User: What is the target, and where does the binder sit on it?

Reply: It is a cyclic nucleotide-binding domain-containing protein from Gammaproteobacteria. The site spans its first helix, the helices near its C-terminus, and neighboring strands and loops.

User: The binder is a 94-residue minibinder.

Target sequence: MTLQELFEEYAALKQYRPGEIIFKAGEAGIEMYLIQSGEVEIHNGKNLIRTLKPGDLFGEMALIGNEPRSATAIAKTHCNLIPVDENRFLFLVRQNPYFSLYVMEILATRLRSHV

Starting binder: SREERHARLFERVKELLRSPPGKEEAEELISLFFEIMYLRRRGEIPPEAVDELLADIAEEFGGDPEIAEILKTPDRNAALLKLAALYVRRAEEQ

In silico complex, binder last:
Amino acid sequence: MTLQELFEEYAALKQYRPGEIIFKAGEAGIEMYLIQSGEVEIHNGKNLIRTLKPGDLFGEMALIGNEPRSATAIAKTHCNLIPVDENRFLFLVRQNPYFSLYVMEILATRLRSHV
Amino acid sequence: SREERHARLFERVKELLRSPPGKEEAEELISLFFEIMYLRRRGEIPPEAVDELLADIAEEFGGDPEIAEILKTPDRNAALLKLAALYVRRAEEQ
């Protein structure tokens, strides 16, 4: 992977309209998402589990755990999402060590809120 | 001090925004925004400090129509991430 290819991936956004499904529970996936703008709902079946805002991340279990999507993600508003696959994750960590701390703080907070 | 730390971060952000867009400048800007967002989550940078940074950017860079449009974004994290994306795009257009 060249620096140009990785650099262009920073700018690659996926856009969703309100109500569009980003992914469904049980689907295979290779990337997580960082929310640039908009809000995303995470559902387990019919239950709304959480609403995510800009700066939040989701879909991490497919990237980190190599598991099918554990929930359904739906755009609540118009969303711009930054897709992060394994190569981009490793590049971001290498270039931006605070990215790794930021991701870990989000995940740690979610774990603590369960208890 | 926390105040000295985030003042240095904020001044560096503004320095990079004054610079011509480049790959290294865009990468540093992204890094600073993740540092700011991380420190906000830890409670080390209060939200009003980021509001002041965004206001400083609006005052100094409001003549740039793309920056001015981004600064209408109400969410602080969204504004920072959009600024980073703008500078990545500008660096690619060089």
């Amino acid at each position: 992977m060249t620096l140009q290819e990785l650099f262009e991936e920073y700018a690659a956004l996926k856009q969703y309209r309100p109500g569009e499904i980003i992914f469904k529970a049980g689907e295979a996936g290779i990337e997580m998402y960082l929310i640039q703008s908009g809000e995303v709902e995470i559902h387990n079946g019919k239950n709304l589990i959480r609403t995510l805002k800009p700066g939040d991340l989701f879909g991490e279990m497919a990237l980190i755990g190599n598991e099918p999507r554990s929930a359904t993600a739906i755009a609540k508003t118009h969303c711009n999402l930054i897709p992060v696959d394994e190569n981009r994750f490793l590049f971001l960590v290498r270039q931006n060590p605070y990215f790794s701390l930021y991701v870990m703080e989000i995940l740690a907070t979610r774990l603590r809120s369960h208890v | 001090s926390r105040e000295e730390r985030h003042a240095r971060l904020f001044e560096r952000v503004k320095e990079l925004l004054r610079s011509p867009p480049g790959k290294e400048e865009a990468e540093e800007l992204i890094s600073l925004f993740f540092e700011i967002m991380y420190l906000r989550r830890r409670g080390e940078i209060p939200p009003e400090a980021v509001d002041e940074l965004l206001a400083d950017i609006a005052e100094e860079f409001g003549g740039d129509p793309e920056i001015a449009e981004i600064l209408k974004t109400p969410d602080r994290n969204a504004a920072l991430l959009k600024l980073a994306a703008l500078y990545v795009r500008r660096a690619e257009e060089q």

How do they meet?

Reply: The binder's helix 2 lies against target Tyr98, Tyr102 and their neighbors, while its helix 5 runs from target Pro54 past Gln36 to Phe7. All structures and effects on binding here are a model's estimates, not measurements. Each mutant is compared with the parent sequence, meaning the best design so far.

User: What's the binding verdict on Glu27Phe + Ser31Asn + Glu35Gln?

Reply: Favorable: stronger predicted binding, so all three helix 2 swaps carry forward. Glu27 only grazes the target, whereas Phe27 rests against target Leu3, Leu6, Phe91 and Gln95. Asn31 keeps serine's hold on target Asn96 and adds a hydrogen bond to the backbone of Tyr98, and Gln35 also hydrogen-bonds to that tyrosine. A ring plausibly suits the greasy patch better than a carboxylate, but no swap can take sole credit.

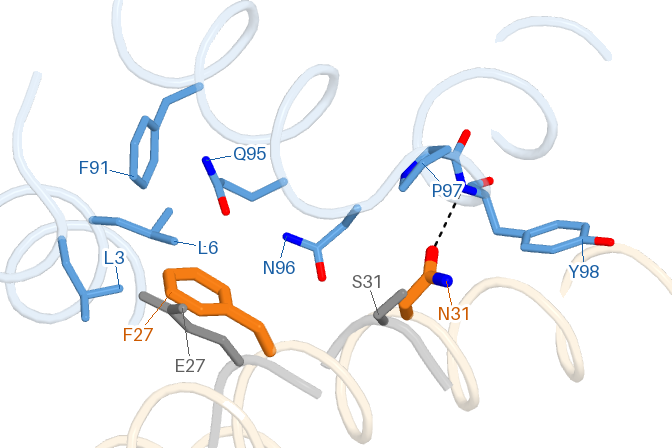
Glu27Phe and Ser31Asn near target Phe91, Gln95, Asn96 and Tyr98, with old side chains gray, new ones orange and target residues blue. Only one of the repeated predictions is pictured each time, with dashes for its possible hydrogen bonds; a bond that most other predictions lack is treated as absent in the text.

User: Is Ile30Thr better, worse or a tie?

Reply: Better, by prediction, and it joins the parent sequence. Ile30, in helix 2, touches target Asn96. Threonine keeps that contact and also meets target Tyr10, forming a hydrogen bond, although binder Phe27 loses target Leu3. A small hydroxyl-bearing side chain seems to suit these polar neighbors.

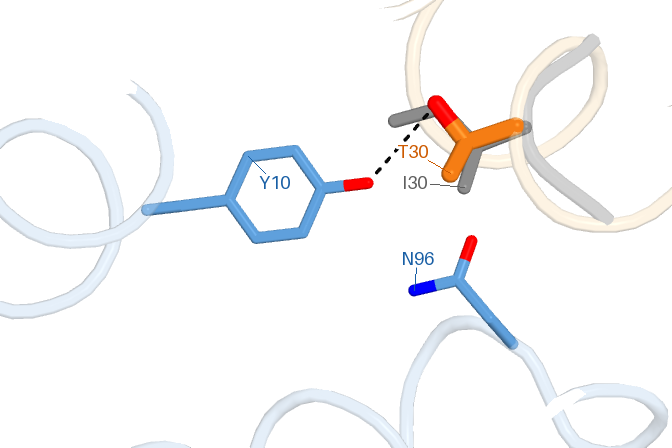
Ile30Thr with target Tyr10 and Asn96.

User: Does Gln35Phe + Met37Val + Ala85Glu improve recognition of the target?

Reply: No, predicted recognition worsens sharply. In the parent sequence, Gln35 and Met37 lean on target Tyr98 and Tyr102, and Ala85 in helix 5 brushes target Gln36. The mutant has no reliable modelled placement. Shortening methionine or crowding a charge into alanine's space could hurt, but the cause is unresolved.

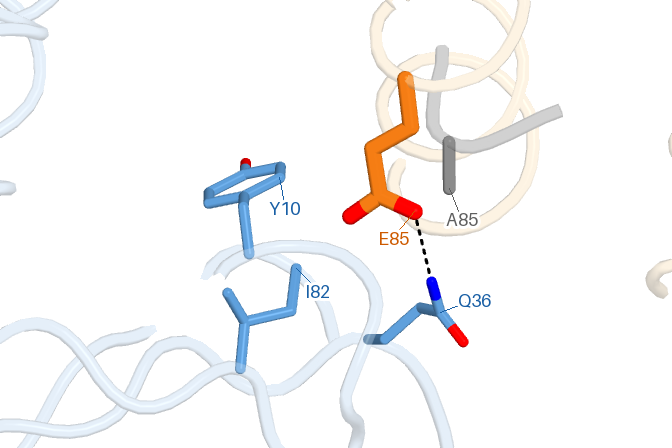
Ala85Glu with target Tyr10, Gln36 and Ile82.

User: Is it fair to say Tyr38Asp + Ala91Trp + Glu92His outperforms the parent sequence?

Reply: No, it is predicted to underperform badly, and the model cannot dock it with confidence. Binder Tyr38 normally covers target Tyr98, Leu101, Tyr102 and Glu105, while Ala91 and Glu92 meet target Phe7. Aspartate would remove a broad ring and bring negative charge near Glu105, and tryptophan may not fit. Any of the three could contribute.

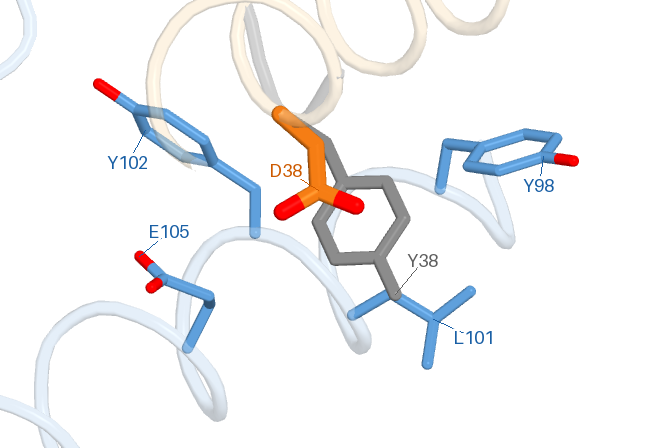
Tyr38Asp laid onto the parent sequence's pose, with target Tyr98, Leu101, Tyr102 and Glu105.

User: Any binding benefit from Tyr38Gln alone?

Reply: None. It is a large predicted liability. Glutamine still reaches target Leu101 and Tyr102 but loses Tyr98 and Glu105. This swap isolates the position, suggesting that tyrosine's broad face covers this surface in a way a slim polar chain cannot.

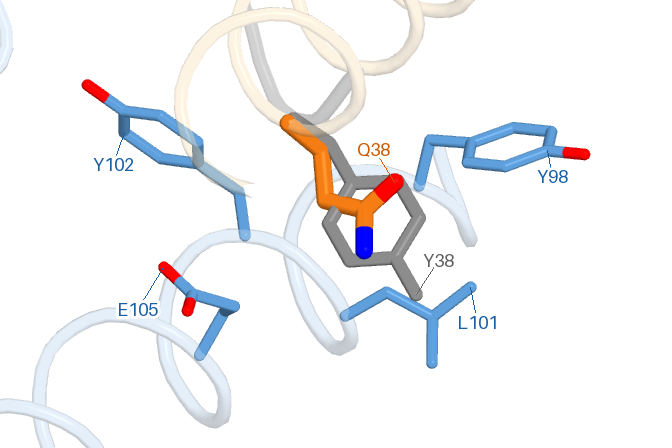
Tyr38Gln with target Tyr98, Leu101, Tyr102 and Glu105.

User: Is Phe34Leu + Glu92Lys predicted to be the better binder?

Reply: No, predicted worse. Binder Phe34 nestles among target Leu34, Tyr98, Phe99 and Tyr102. Leucine keeps Tyr98 and Phe99 and picks up Asn96, but loses the other two. Lys92 retains the contacts with target Phe7 and Glu8, removes a like-charge pairing with Glu8 and hydrogen-bonds to its backbone. That looks helpful, so the lost ring is the likelier cause.

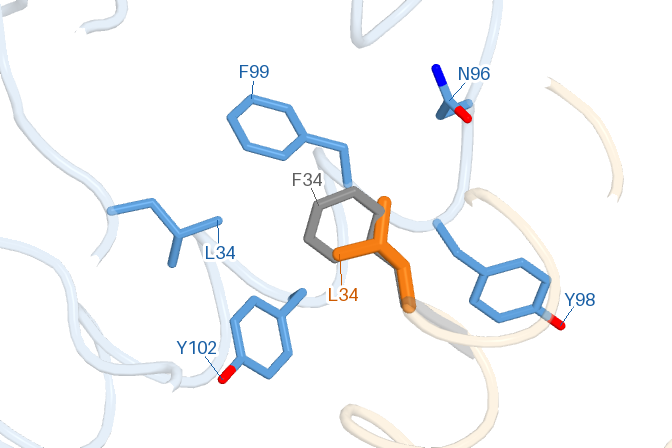
Phe34Leu with target Leu34, Asn96, Tyr98, Phe99 and Tyr102.

User: What's the verdict on Val88Gln?

Reply: Indifferent: no real predicted change, so valine stays. Both side chains, in helix 5, lie against target Phe7 and Tyr10, which suggests room for a polar group. Elsewhere, binder Lys23 loses Phe7, and Thr30 loses Tyr10 along with its hydrogen bond, so that bond may not be essential.

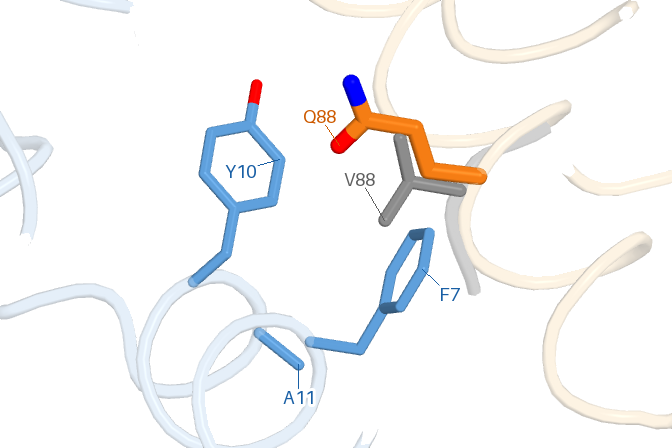
Val88Gln with target Phe7, Tyr10 and Ala11.

User: Better, worse or tie for Lys23Phe + Ala78Tyr?

Reply: Far worse in the prediction, with no trustworthy arrangement of the pair. Binder Lys23 normally hydrogen-bonds to target Gln4 and touches Phe7, while Ala78 in helix 5 sits against target Pro54. Phenylalanine cannot make that bond, and tyrosine may be too bulky for alanine's place, though their effects cannot be separated.

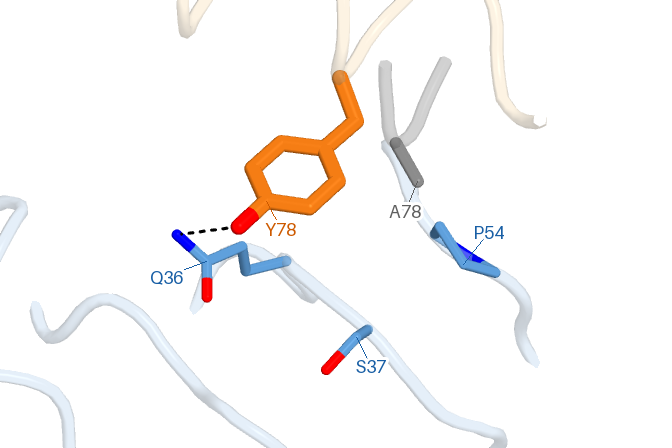
Ala78Tyr with target Gln36, Ser37 and Pro54.

User: Does Asn77Val + Leu81Thr improve recognition?

Reply: No, predicted recognition drops steeply. Val77 still touches target Pro54 but cannot make asparagine's hydrogen bond to its backbone. Thr81, like leucine, meets target Gln36, while binder Thr30 packs less against target Tyr10. The missing bond may matter, and two beta-branched residues could also unsettle helix 5.

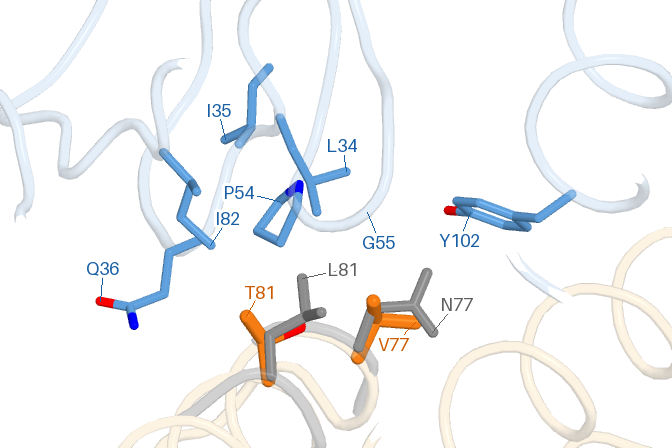
Asn77Val and Leu81Thr near target Gln36, Pro54 and Gly55.

User: Does Phe34Ile + Tyr38Val outperform the parent sequence?

Reply: No, it is predicted to fall far short, and its position on the target is uncertain. Both helix 2 rings that meet target Tyr98 and Tyr102 are gone. The replacements are hydrophobic but smaller, so greasiness alone is probably not enough.

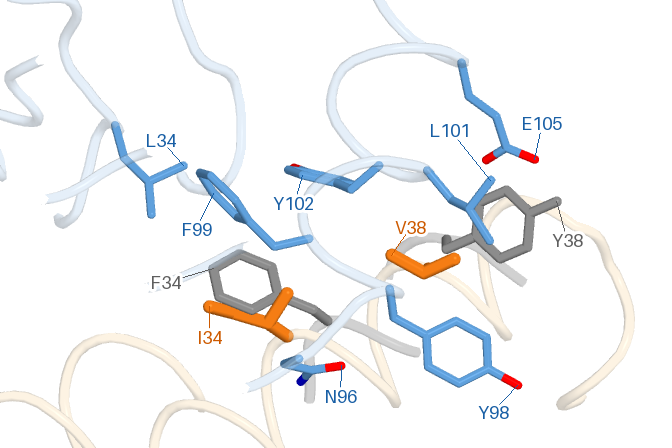
Phe34Ile and Tyr38Val near target Tyr98, Phe99, Leu101 and Tyr102.

User: Any benefit from Phe34Met + Arg41Ile?

Reply: None; the predicted penalty is large. Methionine keeps three of the ring's partners but misses target Leu34. Ile41, further along helix 2, still touches target Glu105 and Ile106, but loses Tyr102 and arginine's salt bridge to Glu105. Binder Arg42 gains contact with Glu105, and Phe27 loses target Gln95. Poorer filling and the lost charge pair could both contribute.

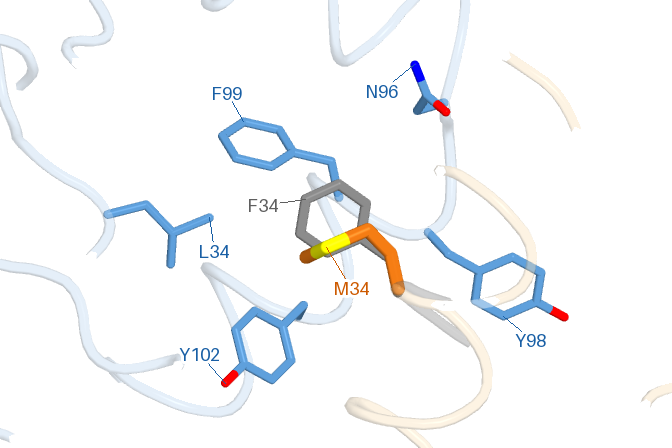
Phe34Met with target Leu34, Tyr98, Phe99 and Tyr102.

User: Is Thr73Glu + Glu92Leu expected to be the better binder?

Reply: Yes, predicted better, and both swaps enter the parent sequence. Leu92, in helix 5, keeps the contacts with target Phe7 and Glu8 without setting one negative charge beside another. Loop residue 73 goes from no lasting contact to grazing target Ser37, while binder Thr30 packs less against target Tyr10. Relief of repulsion is a plausible explanation, though Glu92Leu is not tested alone.

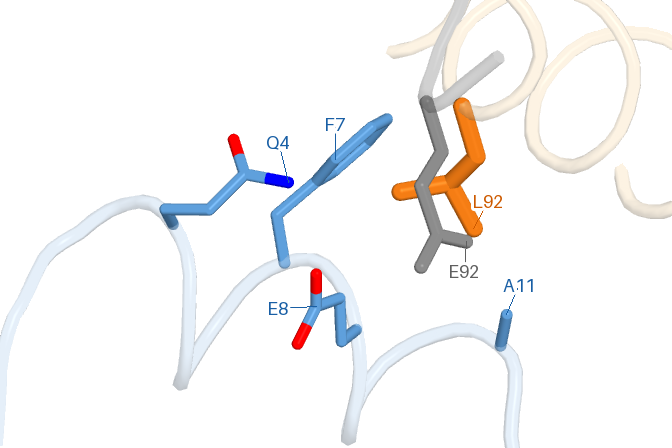
Glu92Leu with target Gln4, Phe7, Glu8 and Ala11.

User: What's the verdict on Arg42Lys?

Reply: Indifferent: predicted binding hardly moves, and arginine stays. This helix 2 residue only skims target Glu105, and lysine makes no lasting contact. The charge is preserved, and there seems to be little to lose.

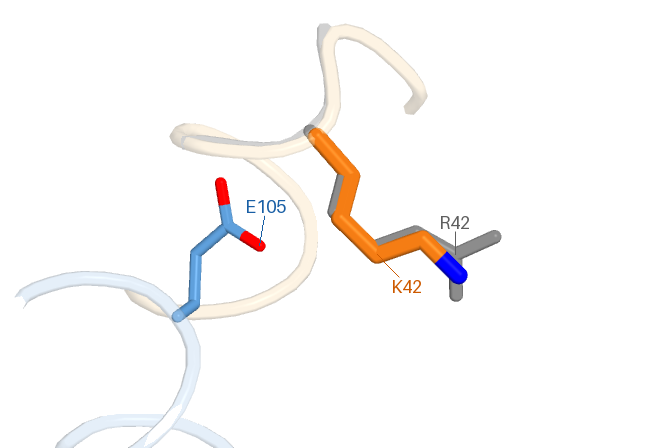
Arg42Lys with target Glu105.

User: How would you tag Val88Ile: better, worse or tie?

Reply: A predicted tie, so valine remains. Both residues touch target Phe7, Tyr10 and Ala11. The extra carbon finds no new partner and, as with glutamine, the position appears tolerant.

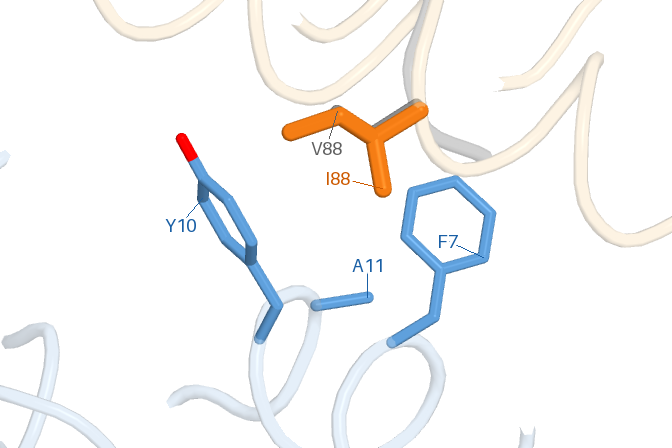
Val88Ile with target Phe7, Tyr10 and Ala11.

User: Does Phe27Leu + Gln35Arg improve recognition?

Reply: No; predicted recognition is about the same, and neither swap is kept. In the current parent sequence, Phe27 meets target Phe7, Tyr10, Phe91 and Gln95, and leucine retains all but Tyr10. Arg35 rests on target Tyr98 as glutamine does. Position 27 may need hydrophobic bulk more than a ring, unless the swaps offset each other.

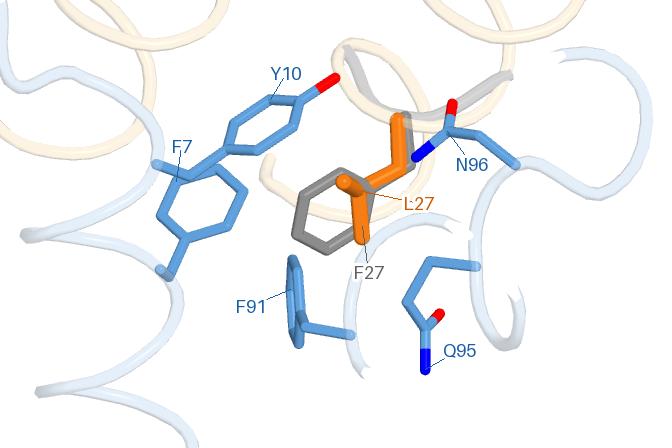
Phe27Leu with target Phe7, Tyr10, Phe91 and Gln95.

User: Would you say Thr30Met + Asn31Lys + Lys82Gln outperforms the parent sequence?

Reply: No, it is predicted to do much worse, with no dependable docking. Binder Thr30 normally hydrogen-bonds to target Tyr10, Asn31 bonds with target Asn96 and Tyr98, and Lys82 leans on target Gln36. Longer chains at 30 and 31 could disrupt that close polar fit, but no single swap can be blamed.

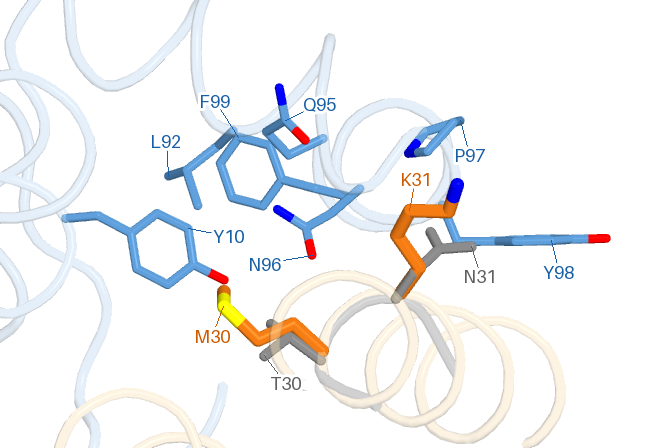
Thr30Met and Asn31Lys laid onto the parent sequence's pose, near target Tyr10, Asn96 and Tyr98.

User: Any binding benefit from Lys23Leu?

Reply: No predicted benefit or harm, so lysine stays. Leucine gives up the hydrogen bond to target Gln4 and the contact with Phe7, merely brushing Leu6. Binder Phe27, Val88 and Ala91 also lose Phe7, while Leu92 gains target Leu6. The contacts don't explain why these losses cost so little.

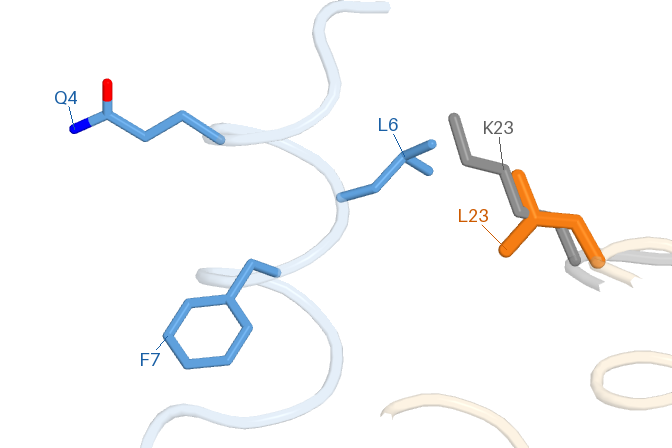
Lys23Leu with target Gln4, Leu6 and Phe7.

User: Which design comes out best overall?

Reply: The one carrying Glu27Phe + Ile30Thr + Ser31Asn + Glu35Gln + Thr73Glu + Glu92Leu. It is predicted to bind far better than the start, with a confidently modelled interface.

Final binder: SREERHARLFERVKELLRSPPGKEEAFELTNLFFQIMYLRRRGEIPPEAVDELLADIAEEFGGDPEIAEILKEPDRNAALLKLAALYVRRALEQ

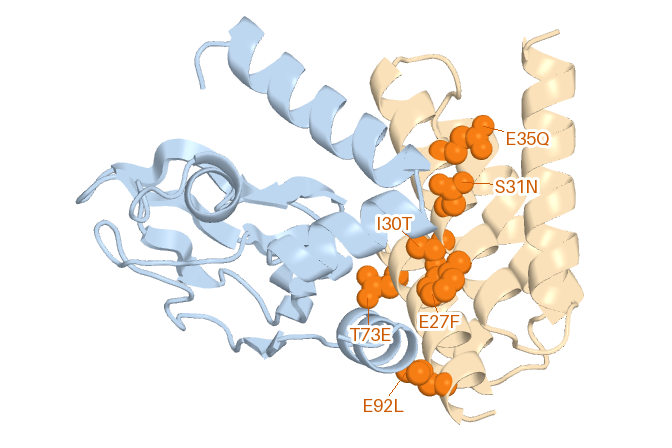
The whole final complex, with the target pale blue, the binder pale orange and side chains that differ from the start as orange spheres.

User: What does this target want from a binder?

Reply: The predictions favor two aromatic side chains on binder helix 2, Phe34 and Tyr38, against the surface around target Tyr98 and Tyr102. Every mutant replacing either fares worse, although only Tyr38 is tested alone. Nearby, they favor a sizable hydrophobe at binder position 27 against target Phe91, and compact polar residues, Thr30 and Asn31, beside target Asn96.

On evidence from combined swaps, they also favor binder Arg41 pairing with target Glu105, Asn77 bonding to the backbone of target Pro54, and leucine over glutamate at binder position 92, next to target Glu8. Binder positions 23, 42 and 88 tolerate the single swaps tried. The things to avoid are shrinking the two central rings, removing those polar anchors and, more tentatively, putting bulky or charged side chains in place of binder Ala78, Ala85 and Ala91.